This post follows a 74-residue minibinder against a protein-tyrosine-phosphatase from Gammaproteobacteria.

Target sequence: MKLLFVCLGNICRSPSAEAIYRSAFQSEGVTLDSAGTGSWHIGKAPDSRMLATLASHGVDASDLRARQFTAADFVQHDLIIVMDEQNRRDVERLRPAGDHTPVRLLLSYSNEYSGDVIDPYYEAQDGFELCFAQIQSGCSGLWEQIKQ

Starting binder: VSAREREIRRAAREAGRELKRRFRESRRRRGPSAPYTEEEFEAVRKAIFELSKKLGLSPKEKNRLIHEFLRELQ

Computed backbone of the complex, before any changes:
């Protein structure tokens, strides 16, 4: 299964989801990637504050680099996981004709949180820990779904 | 679209255009398609934070502000 995590900038939420999933939930036959719907951070490493938060939980995302989501991602992946409703709308605008690749909210897999993953880039410092907790919970539920 | 949503879009558009104008000289030197610098995005973060506080935005309204603001910067 080819799994793609998508957020706005690909420097906080989606690279965290990729890194958390590969660190704690990686299984045979699952490949992971992440991308952003915007172009502002292409080529950048994840936000340094998010890297510090991940590292404090034993997760390393320092190798990841931001890239832009494109229509080709629908063809190249089996499941697209978005962080908020606006991400979903932006991703859906790019769907090729006849493509049926599912696009789902990460927190739809969480039993602890619902709705959108907070965007910590635009929050005070404590937003990064909440972002981590939300993503971990969503990834845990996603993993339970995929392994069956 | 509600009156509140139009207020958010207007505020985002005005502030985004202002910052885009301020960045024009620096971007001209680097190229018009160069990524915004971390310093430039810090100004964006501050503007979004200040507008969110000024308008008393809920979390959903702030998310809309962020997306509308960044649309002006593309």
């Amino acid at each position: 299964m080819k799994l793609l995590f998508v957020c706005l900038g690909n420097i906080c939420r989606s690279p965290s989801a990729e890194a958390i999933y590969r660190s704690a939930f990686q299984s045979e036959g699952v490949t992971l990637d992440s991308a952003g719907t915007g172009s502002w951070h292409i080529g950048k490493a994840p936000d340094s504050r998010m890297l510090a938060t991940l590292a404090s939980h034993g997760v390393d995302a320092s190798d990841l680099r931001a890239r832009q989501f494109t229509a080709a991602d629908f063809v190249q992946h089996d499941l697209i996981i978005v962080m908020d409703e606006q991400n979903r709308r932006d991703v859906e605008r790019l769907r090729p004709a006849g493509d049926h690749t599912p696009v789902r909210l990460l927190l739809s897999y969480s039993n602890e949180y619902s709705g959108d993953v907070i965007d910590p880039y635009y929050e005070a410092q404590d937003g990064f820990e909440l972002c981590f907790a939300q993503i971990q919970s969503g990834c845990s539920g996603l993993w339970e779904q995929i392994k069956q | 679209v509600s009156a509140r949503e139009r207020e958010i879009r207007r505020a985002a558009r005005e502030a985004g255009r202002e910052l885009k104008r301020r960045f024009r000289e620096s971007r001209r030197r680097r190229g018009p398609s160069a990524p915004y610098t971390e310093e430039e995005f810090e100004a964006v973060r501050k503007a979004i934070f200040e507008l969110s506080k000024k308008l008393g935005l809920s979390p959903k309204e702030k998310n809309r502000l962020i997306h509308e603001f960044l649309r002006e910067l593309q």

Everything said here about structure and binding comes from computational prediction; none of it has been measured in a laboratory.

## F41N

Does the F41N variant bind the target more poorly than the incumbent, meaning the best design so far (here, the starting one)? Yes, it is predicted to bind less well, so the incumbent stays. F41, on the binder's helix 2, lies against the target's W40, H41 and Y121. The model finds no placement of the variant it can trust, so N41's contacts are unknown. A likely reason is that a small polar amide is a poor replacement for an aromatic ring in this largely aromatic pocket.

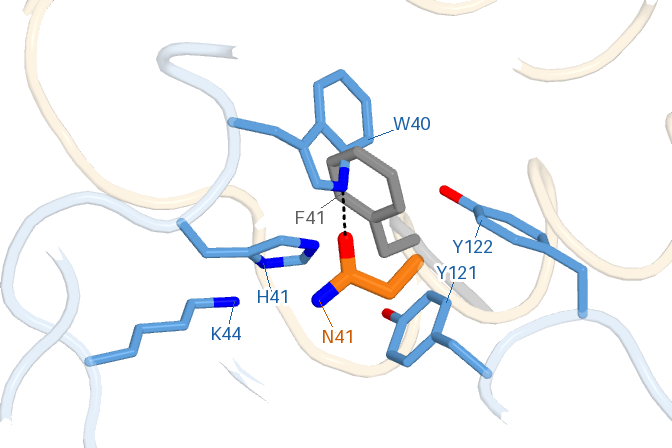
Close-up of F41N near the target's W40, H41 and Y121, with the old side chain in gray, the new one in orange and the target's residues in blue. Throughout, dashed lines are the polar contacts of just the one model drawn; some don't hold up in repeat predictions, and the text doesn't count them.

## L70V and Q74V

Does a variant carrying both L70V and Q74V outperform the incumbent? No, it is predicted to bind worse, and it is dropped. In the incumbent, L70 on helix 3 reaches the target's L8, W40 and Y122, while Q74, at the binder's tail end, rests on W40. The variant's pose is too uncertain to read contacts from. Valine is shorter than either original residue, so lost reach may be the problem, though the pair can't be separated.

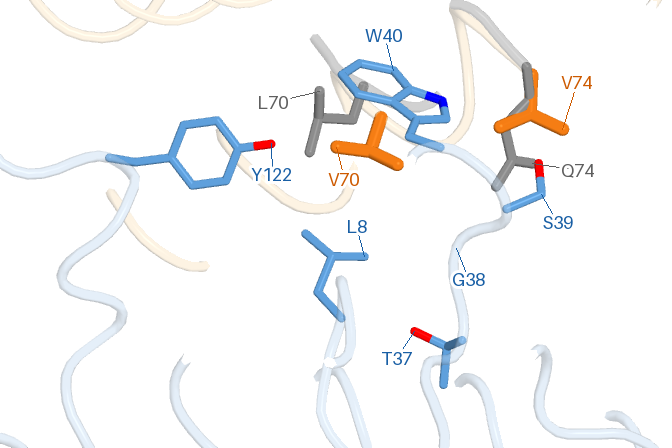
Close-up of L70V and Q74V beside the target's L8, W40 and Y122.

## F41Y, H67E and L70I

What do F41Y, H67E and L70I do to binding together? They weaken it, according to the prediction, and the incumbent is kept. F41 and L70 sit in the contacts already described, and H67 on helix 3 touches the target's L8 and Q86. Again the modelled pose is unreliable, so no new contacts can be claimed. One suspect is H67E, which would bring negative charge to a stretch of target that includes D84, but any of the three mutations could be responsible.

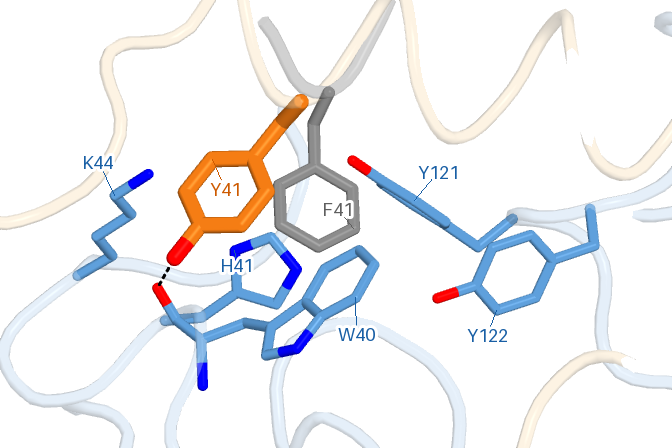
Close-up of F41Y near the target's W40, H41 and Y121.

## E38N

Is binding lower or higher after E38N? Higher, by prediction, and this variant becomes the incumbent. E38 begins helix 2 and makes only marginal contact with the target's K44, despite the opposite charges. N38 forms a hydrogen bond to K44 instead. Nearby, P35 now touches H41, and the backbones of Y36 and L70 each hydrogen-bond to W40, while L70 lets go of Y122. With only one mutation made, the gain belongs to E38N, perhaps because the amide suits K44 better in this pose.

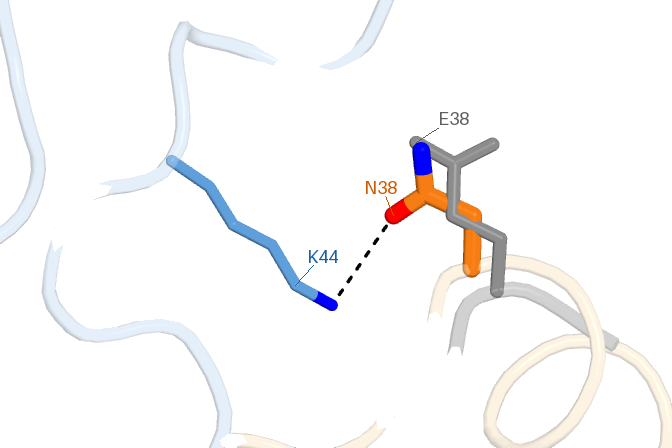
Close-up of E38N beside the target's K44.

## P35N, L70M and Q74L

Would P35N, L70M and Q74L help or hurt the interaction? Help: predicted binding improves, and all three are carried forward. P35, in the loop before helix 2, only touched H41. N35's side chain hydrogen-bonds to the backbone of the target's I42 and lies against K44. M70 keeps W40 and regains Y122, and L74 stays on W40. Elsewhere, N63 and H67 hydrogen-bond to D84 and R71 forms a salt bridge with D90, though N38 loses its bond to K44. The added polar contacts plausibly help, but credit is shared.

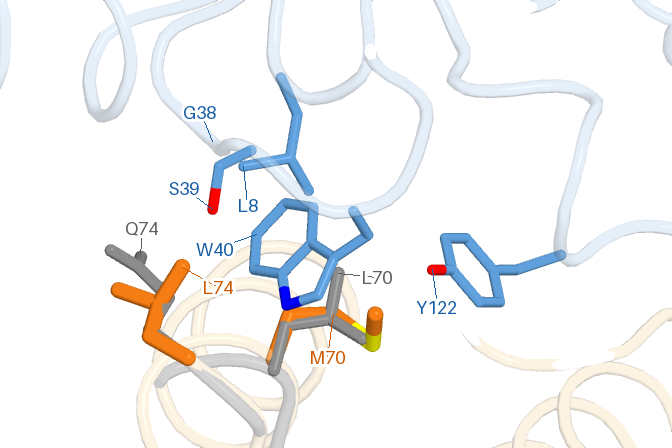
Close-up of L70M and Q74L near the target's L8, W40 and Y122.

## N35E, F41H and R71Y

Is it true that the variant with N35E, F41H and R71Y binds more poorly than the incumbent? Yes, and by a large margin in the prediction, so it goes no further. The whole pose shifts. E35 loses the hydrogen bond to I42's backbone and barely meets K44. H41 trades W40 and H41 of the target for Y121 and Y122. Y71 reaches L8 and W40 but gives up the salt bridge with D90. Losing that charge pairing may contribute, although three mutations and a moved binder blur the cause.

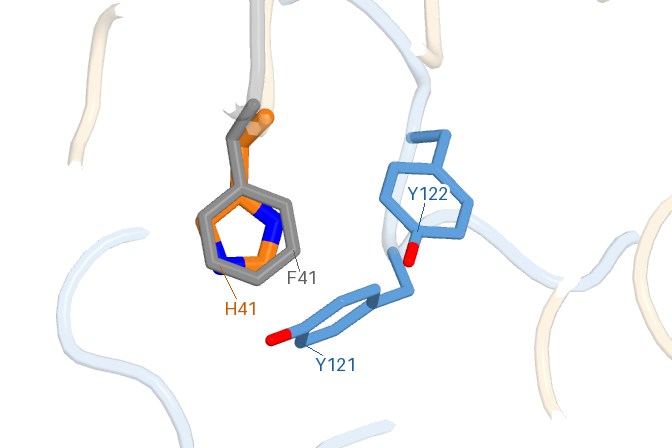
Close-up of F41H near the target's Y121 and Y122, with the old binder laid onto the new pose.

## R45Q and L74V

Does the variant with R45Q and L74V outperform the incumbent? It doesn't; the model expects weaker binding, and the incumbent remains. R45, on helix 2, lies against the target's Y121 and Y122 and hydrogen-bonds to Y121's backbone, with the like-charged R49 close by. Q45 keeps those contacts and removes the charge clash, and V74 still touches W40. The listed contacts therefore don't explain the loss. They do suggest that easing the repulsion with R49 isn't enough to improve this design.

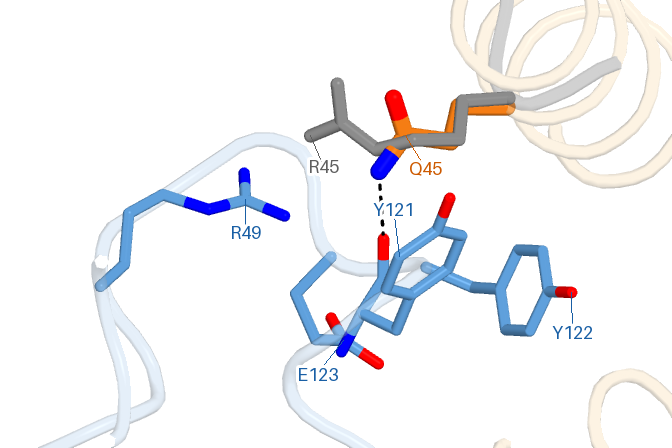
Close-up of R45Q near the target's R49, Y121 and Y122.

## R45Y, I48F and N63H

What do R45Y, I48F and N63H do to binding? They weaken it severely in the prediction, and the incumbent holds. Before the change, R45 engages Y121 and Y122, I48 on the same helix presses against Y122, and N63 on helix 3 hydrogen-bonds to D84. The variant has no dependable pose, so what replaces these contacts is unknown. Two added aromatic rings may simply be too bulky for this surface, but the mutations were not tested apart.

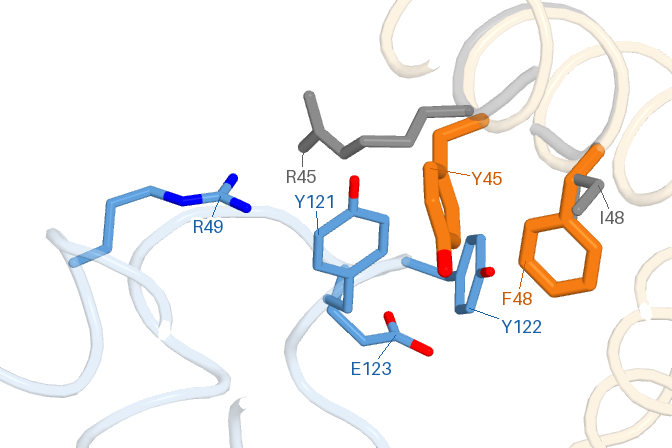
Close-up of R45Y and I48F near the target's R49, Y121 and Y122, with the variant laid onto the earlier design's pose.

## F41Y, K62A and I66R

Is binding lower or higher after F41Y, K62A and I66R? Much lower, the model predicts, and the variant is set aside. On helix 3 of the incumbent, K62 pairs with the target's E123 and hydrogen-bonds to Y122's backbone, while I66 sits against Y122. F41 contacts W40 and H41. The new pose can't be trusted, but alanine certainly cannot form K62's salt bridge, and that is a reasonable partial explanation. The separate effects remain unknown.

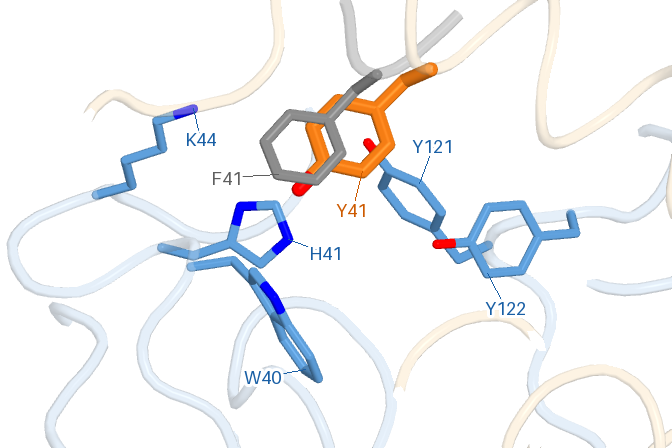
Close-up of F41Y near the target's W40, H41 and Y121.

## F41M and L74Q

Would F41M and L74Q help or hurt? Help, by prediction, and this pair defines the new incumbent. M41 gives up W40 but keeps the target's H41 and adds Y121. Position 74 returns to its original glutamine and still touches W40. Around them, N35 gains contact with H41, and R45 now hydrogen-bonds to Y121. Methionine is nonpolar and flexible, which may let it fit between these rings, but the benefit can't be assigned to it alone.

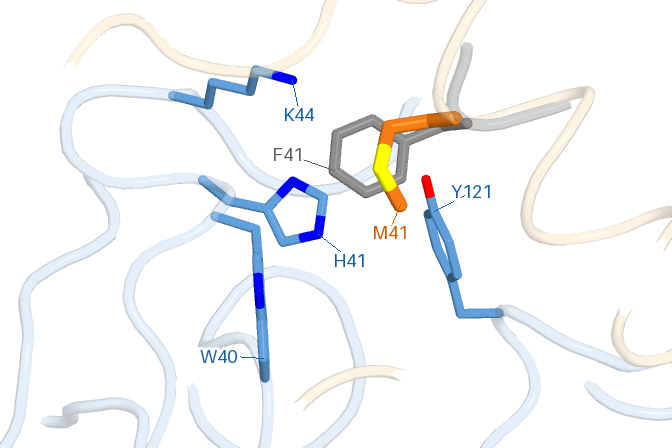
Close-up of F41M near the target's W40, H41 and Y121.

## N35D, Y36H and Q74N

Does the variant with N35D, Y36H and Q74N bind more poorly than the incumbent? Yes, far more poorly in the prediction, so nothing is carried over. D35 loses its contact with H41 and its hydrogen bond to I42's backbone, leaving little more than a brush with K44. H36 no longer holds W40, which Y36 did from the same loop. N74 does gain a hydrogen bond to S39, but M70's backbone loses its own to W40. The likely lesson is that one new polar contact doesn't repay several lost ones.

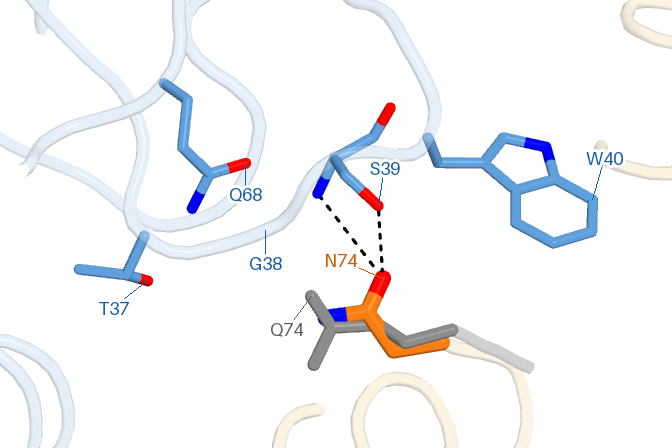
Close-up of Q74N near the target's S39 and W40.

## R45L, K62R and R71G

Does the variant with R45L, K62R and R71G outperform the incumbent? No, predicted binding falls a long way, and it is rejected. L45 still covers Y121 and Y122 but loses the hydrogen bond to Y121. R62 keeps the salt bridge with E123 but not the bond to Y122's backbone. G71 can't pair with D90, though H67 switches its hydrogen bond from D84 to D90. Fewer charged and polar contacts probably explain part of the drop, with no single mutation isolated.

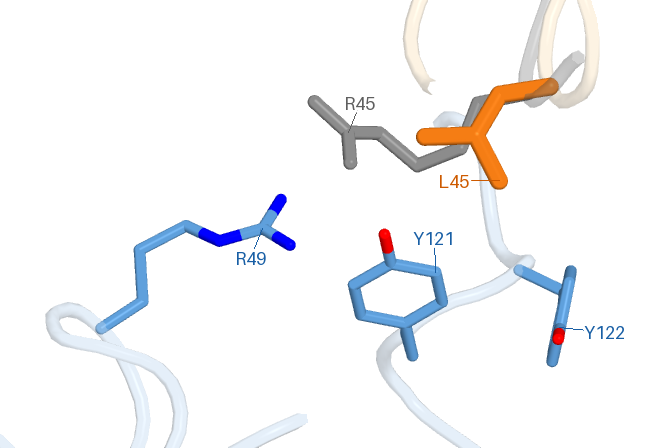
Close-up of R45L near the target's R49, Y121 and Y122.

## I66V, H67T and R71Q

What do I66V, H67T and R71Q do to binding? They weaken it greatly, as modelled, and the incumbent stays. All three positions line helix 3: I66 against Y122, H67 against L8 and Q86 with a hydrogen bond to D84, and R71 in a salt bridge with D90. No reliable pose emerges for the variant. Each replacement is smaller or uncharged, so lost packing and charge pairing are plausible causes, but not separable ones.

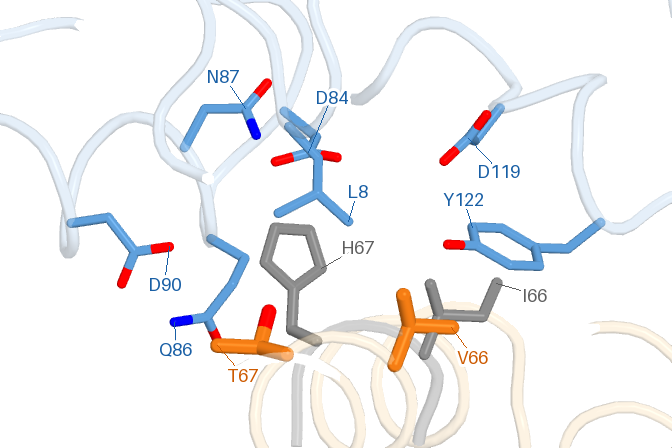
Close-up of I66V and H67T near the target's L8, D84, Q86 and Y122.

## F23R

Is binding lower or higher after F23R? Higher, by prediction, and R23 is carried forward. Position 23 is on helix 1, and neither the phenylalanine nor the arginine has a steady contact with the target. Small changes appear elsewhere: N35 shifts from K44 to I42, Y36's backbone hydrogen-bonds to W40's, and M70's backbone bond to W40 disappears. These don't clearly explain the gain, which belongs to this mutation but has no obvious cause at the interface.

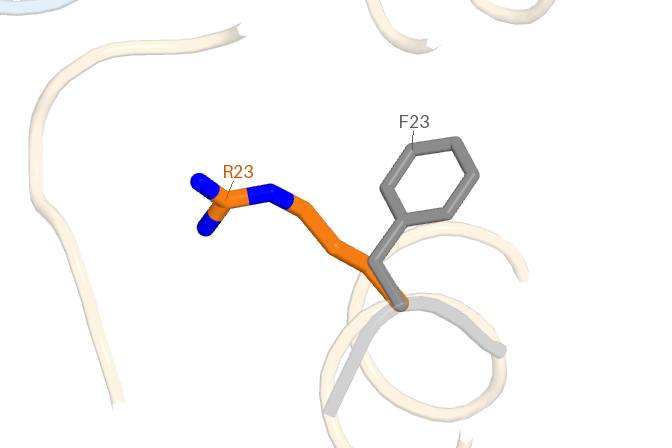
Close-up of F23R, with no target residue close enough to be drawn.

## Y36M and E40L

Would Y36M and E40L help or hurt? Hurt, the model says, so the incumbent is unchanged. M36 keeps everything listed for Y36: contact with W40 and backbone hydrogen bonds to W40 and K44. E40, on helix 2, touches nothing on the target before or after, and N35 even gains W40 and K44. The contacts don't account for the loss. Swapping an aromatic ring for methionine against W40 may matter, but E40L could be to blame too.

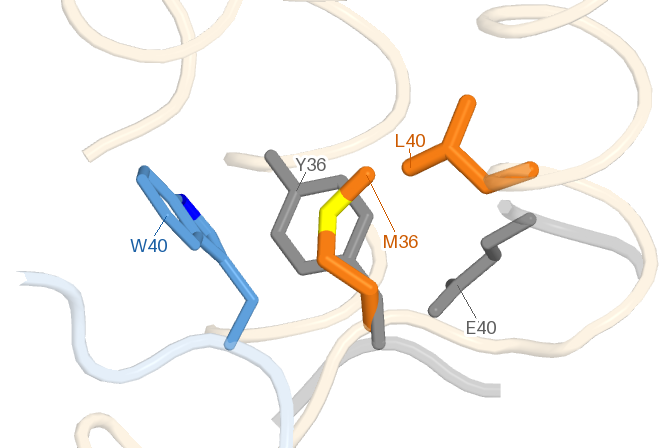
Close-up of Y36M and E40L near the target's W40.

## M70G

Does the M70G variant bind more poorly than the incumbent? Yes, much more poorly by prediction, and it is discarded. M70 spans the target's L8, W40 and Y122 from helix 3. Glycine has no side chain to do this and only grazes W40. M41 picks up W40, but evidently not enough to compensate. As a lone mutation, this points directly at position 70, and the lost nonpolar bulk is the natural explanation.

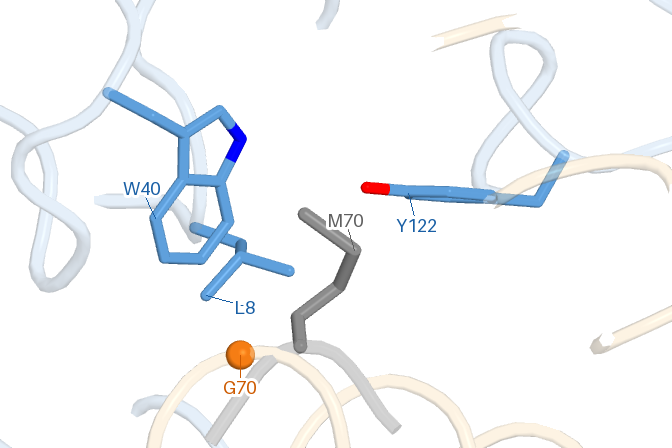
Close-up of M70G near the target's L8, W40 and Y122.

## L73F

Does the L73F variant outperform the incumbent? No, it is predicted to be far worse, and L73 stays. Near the end of helix 3, L73 scarcely meets W40, whereas F73 rests firmly on it. M41 also gains W40, and Q74 gains a hydrogen bond to S39. In exchange, N35 loses its contacts with H41 and I42, and Y36 loses its backbone bond to W40. The larger ring may disturb the neighboring loop's fit.

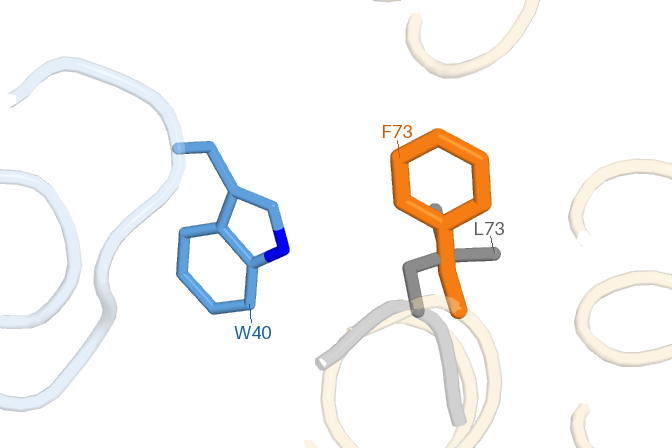
Close-up of L73F near the target's W40.

## T37W

What does T37W, in the binder's loop, do to binding? It weakens it markedly in the prediction, so the incumbent is retained. T37 hardly meets the target's K44, while W37 covers both H41 and K44. Yet N35, two residues away, loses H41 and I42 altogether, including its hydrogen bond to I42's backbone. The bulky tryptophan probably takes space that N35 was using.

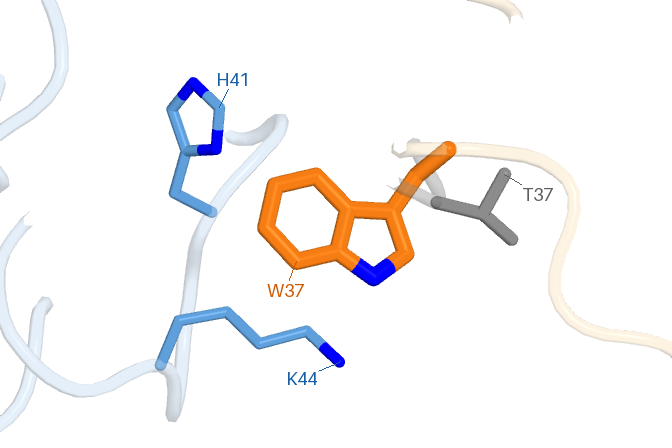
Close-up of T37W near the target's H41 and K44.

## What this target wants from a binder

The best design overall is the F23R variant, predicted to bind far better than the start. It differs from it by F23R, P35N, E38N, F41M and L70M.

Final binder: VSAREREIRRAAREAGRELKRRRRESRRRRGPSANYTNEEMEAVRKAIFELSKKLGLSPKEKNRLIHEFMRELQ

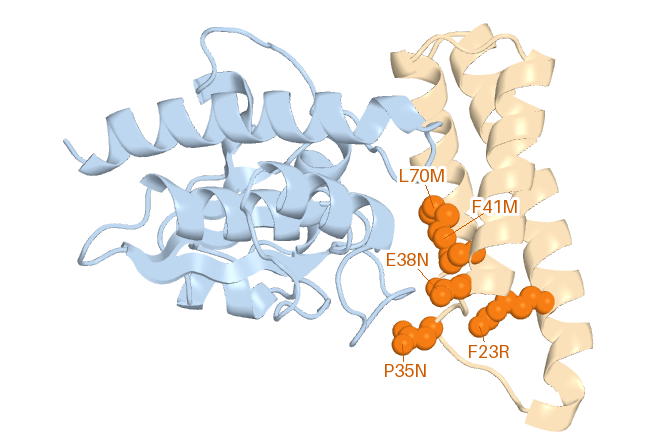
The whole final complex, with the target in pale blue, the binder in pale orange and the side chains that differ from the start as orange spheres.

The predictions favor a nonpolar patch edged with polar and charged contacts. Position 70 has the clearest case: it wants a long nonpolar side chain, since glycine alone is very costly, and valine and isoleucine appear only in losing combinations. Position 41 also favors nonpolar bulk. Asparagine fails there on its own, tyrosine and histidine fail in company, and methionine succeeds alongside L74Q.

In the loop, N35 appears valuable for its hydrogen bond to I42's backbone; both acidic replacements lose it, though always with other mutations present. Y36 is best left aromatic, with the same caution. Large rings at 37 and 73 are worth avoiding, as each gains contacts of its own while costing N35 its hold. E38N helps, but its bond to K44 doesn't last into later designs.

On helix 3, K62 and R71 suit the target's acidic E123 and D90, while I66 and H67 fit Y122 and the L8 and Q86 area. Every replacement tried at these four positions loses, but only in combinations. The same is true of R45, which seems worth keeping despite its like-charged neighbor R49. Position 74 tolerates glutamine or leucine against W40. Finally, F23R is a reminder that a predicted gain can come from outside the interface, without a contact to explain it.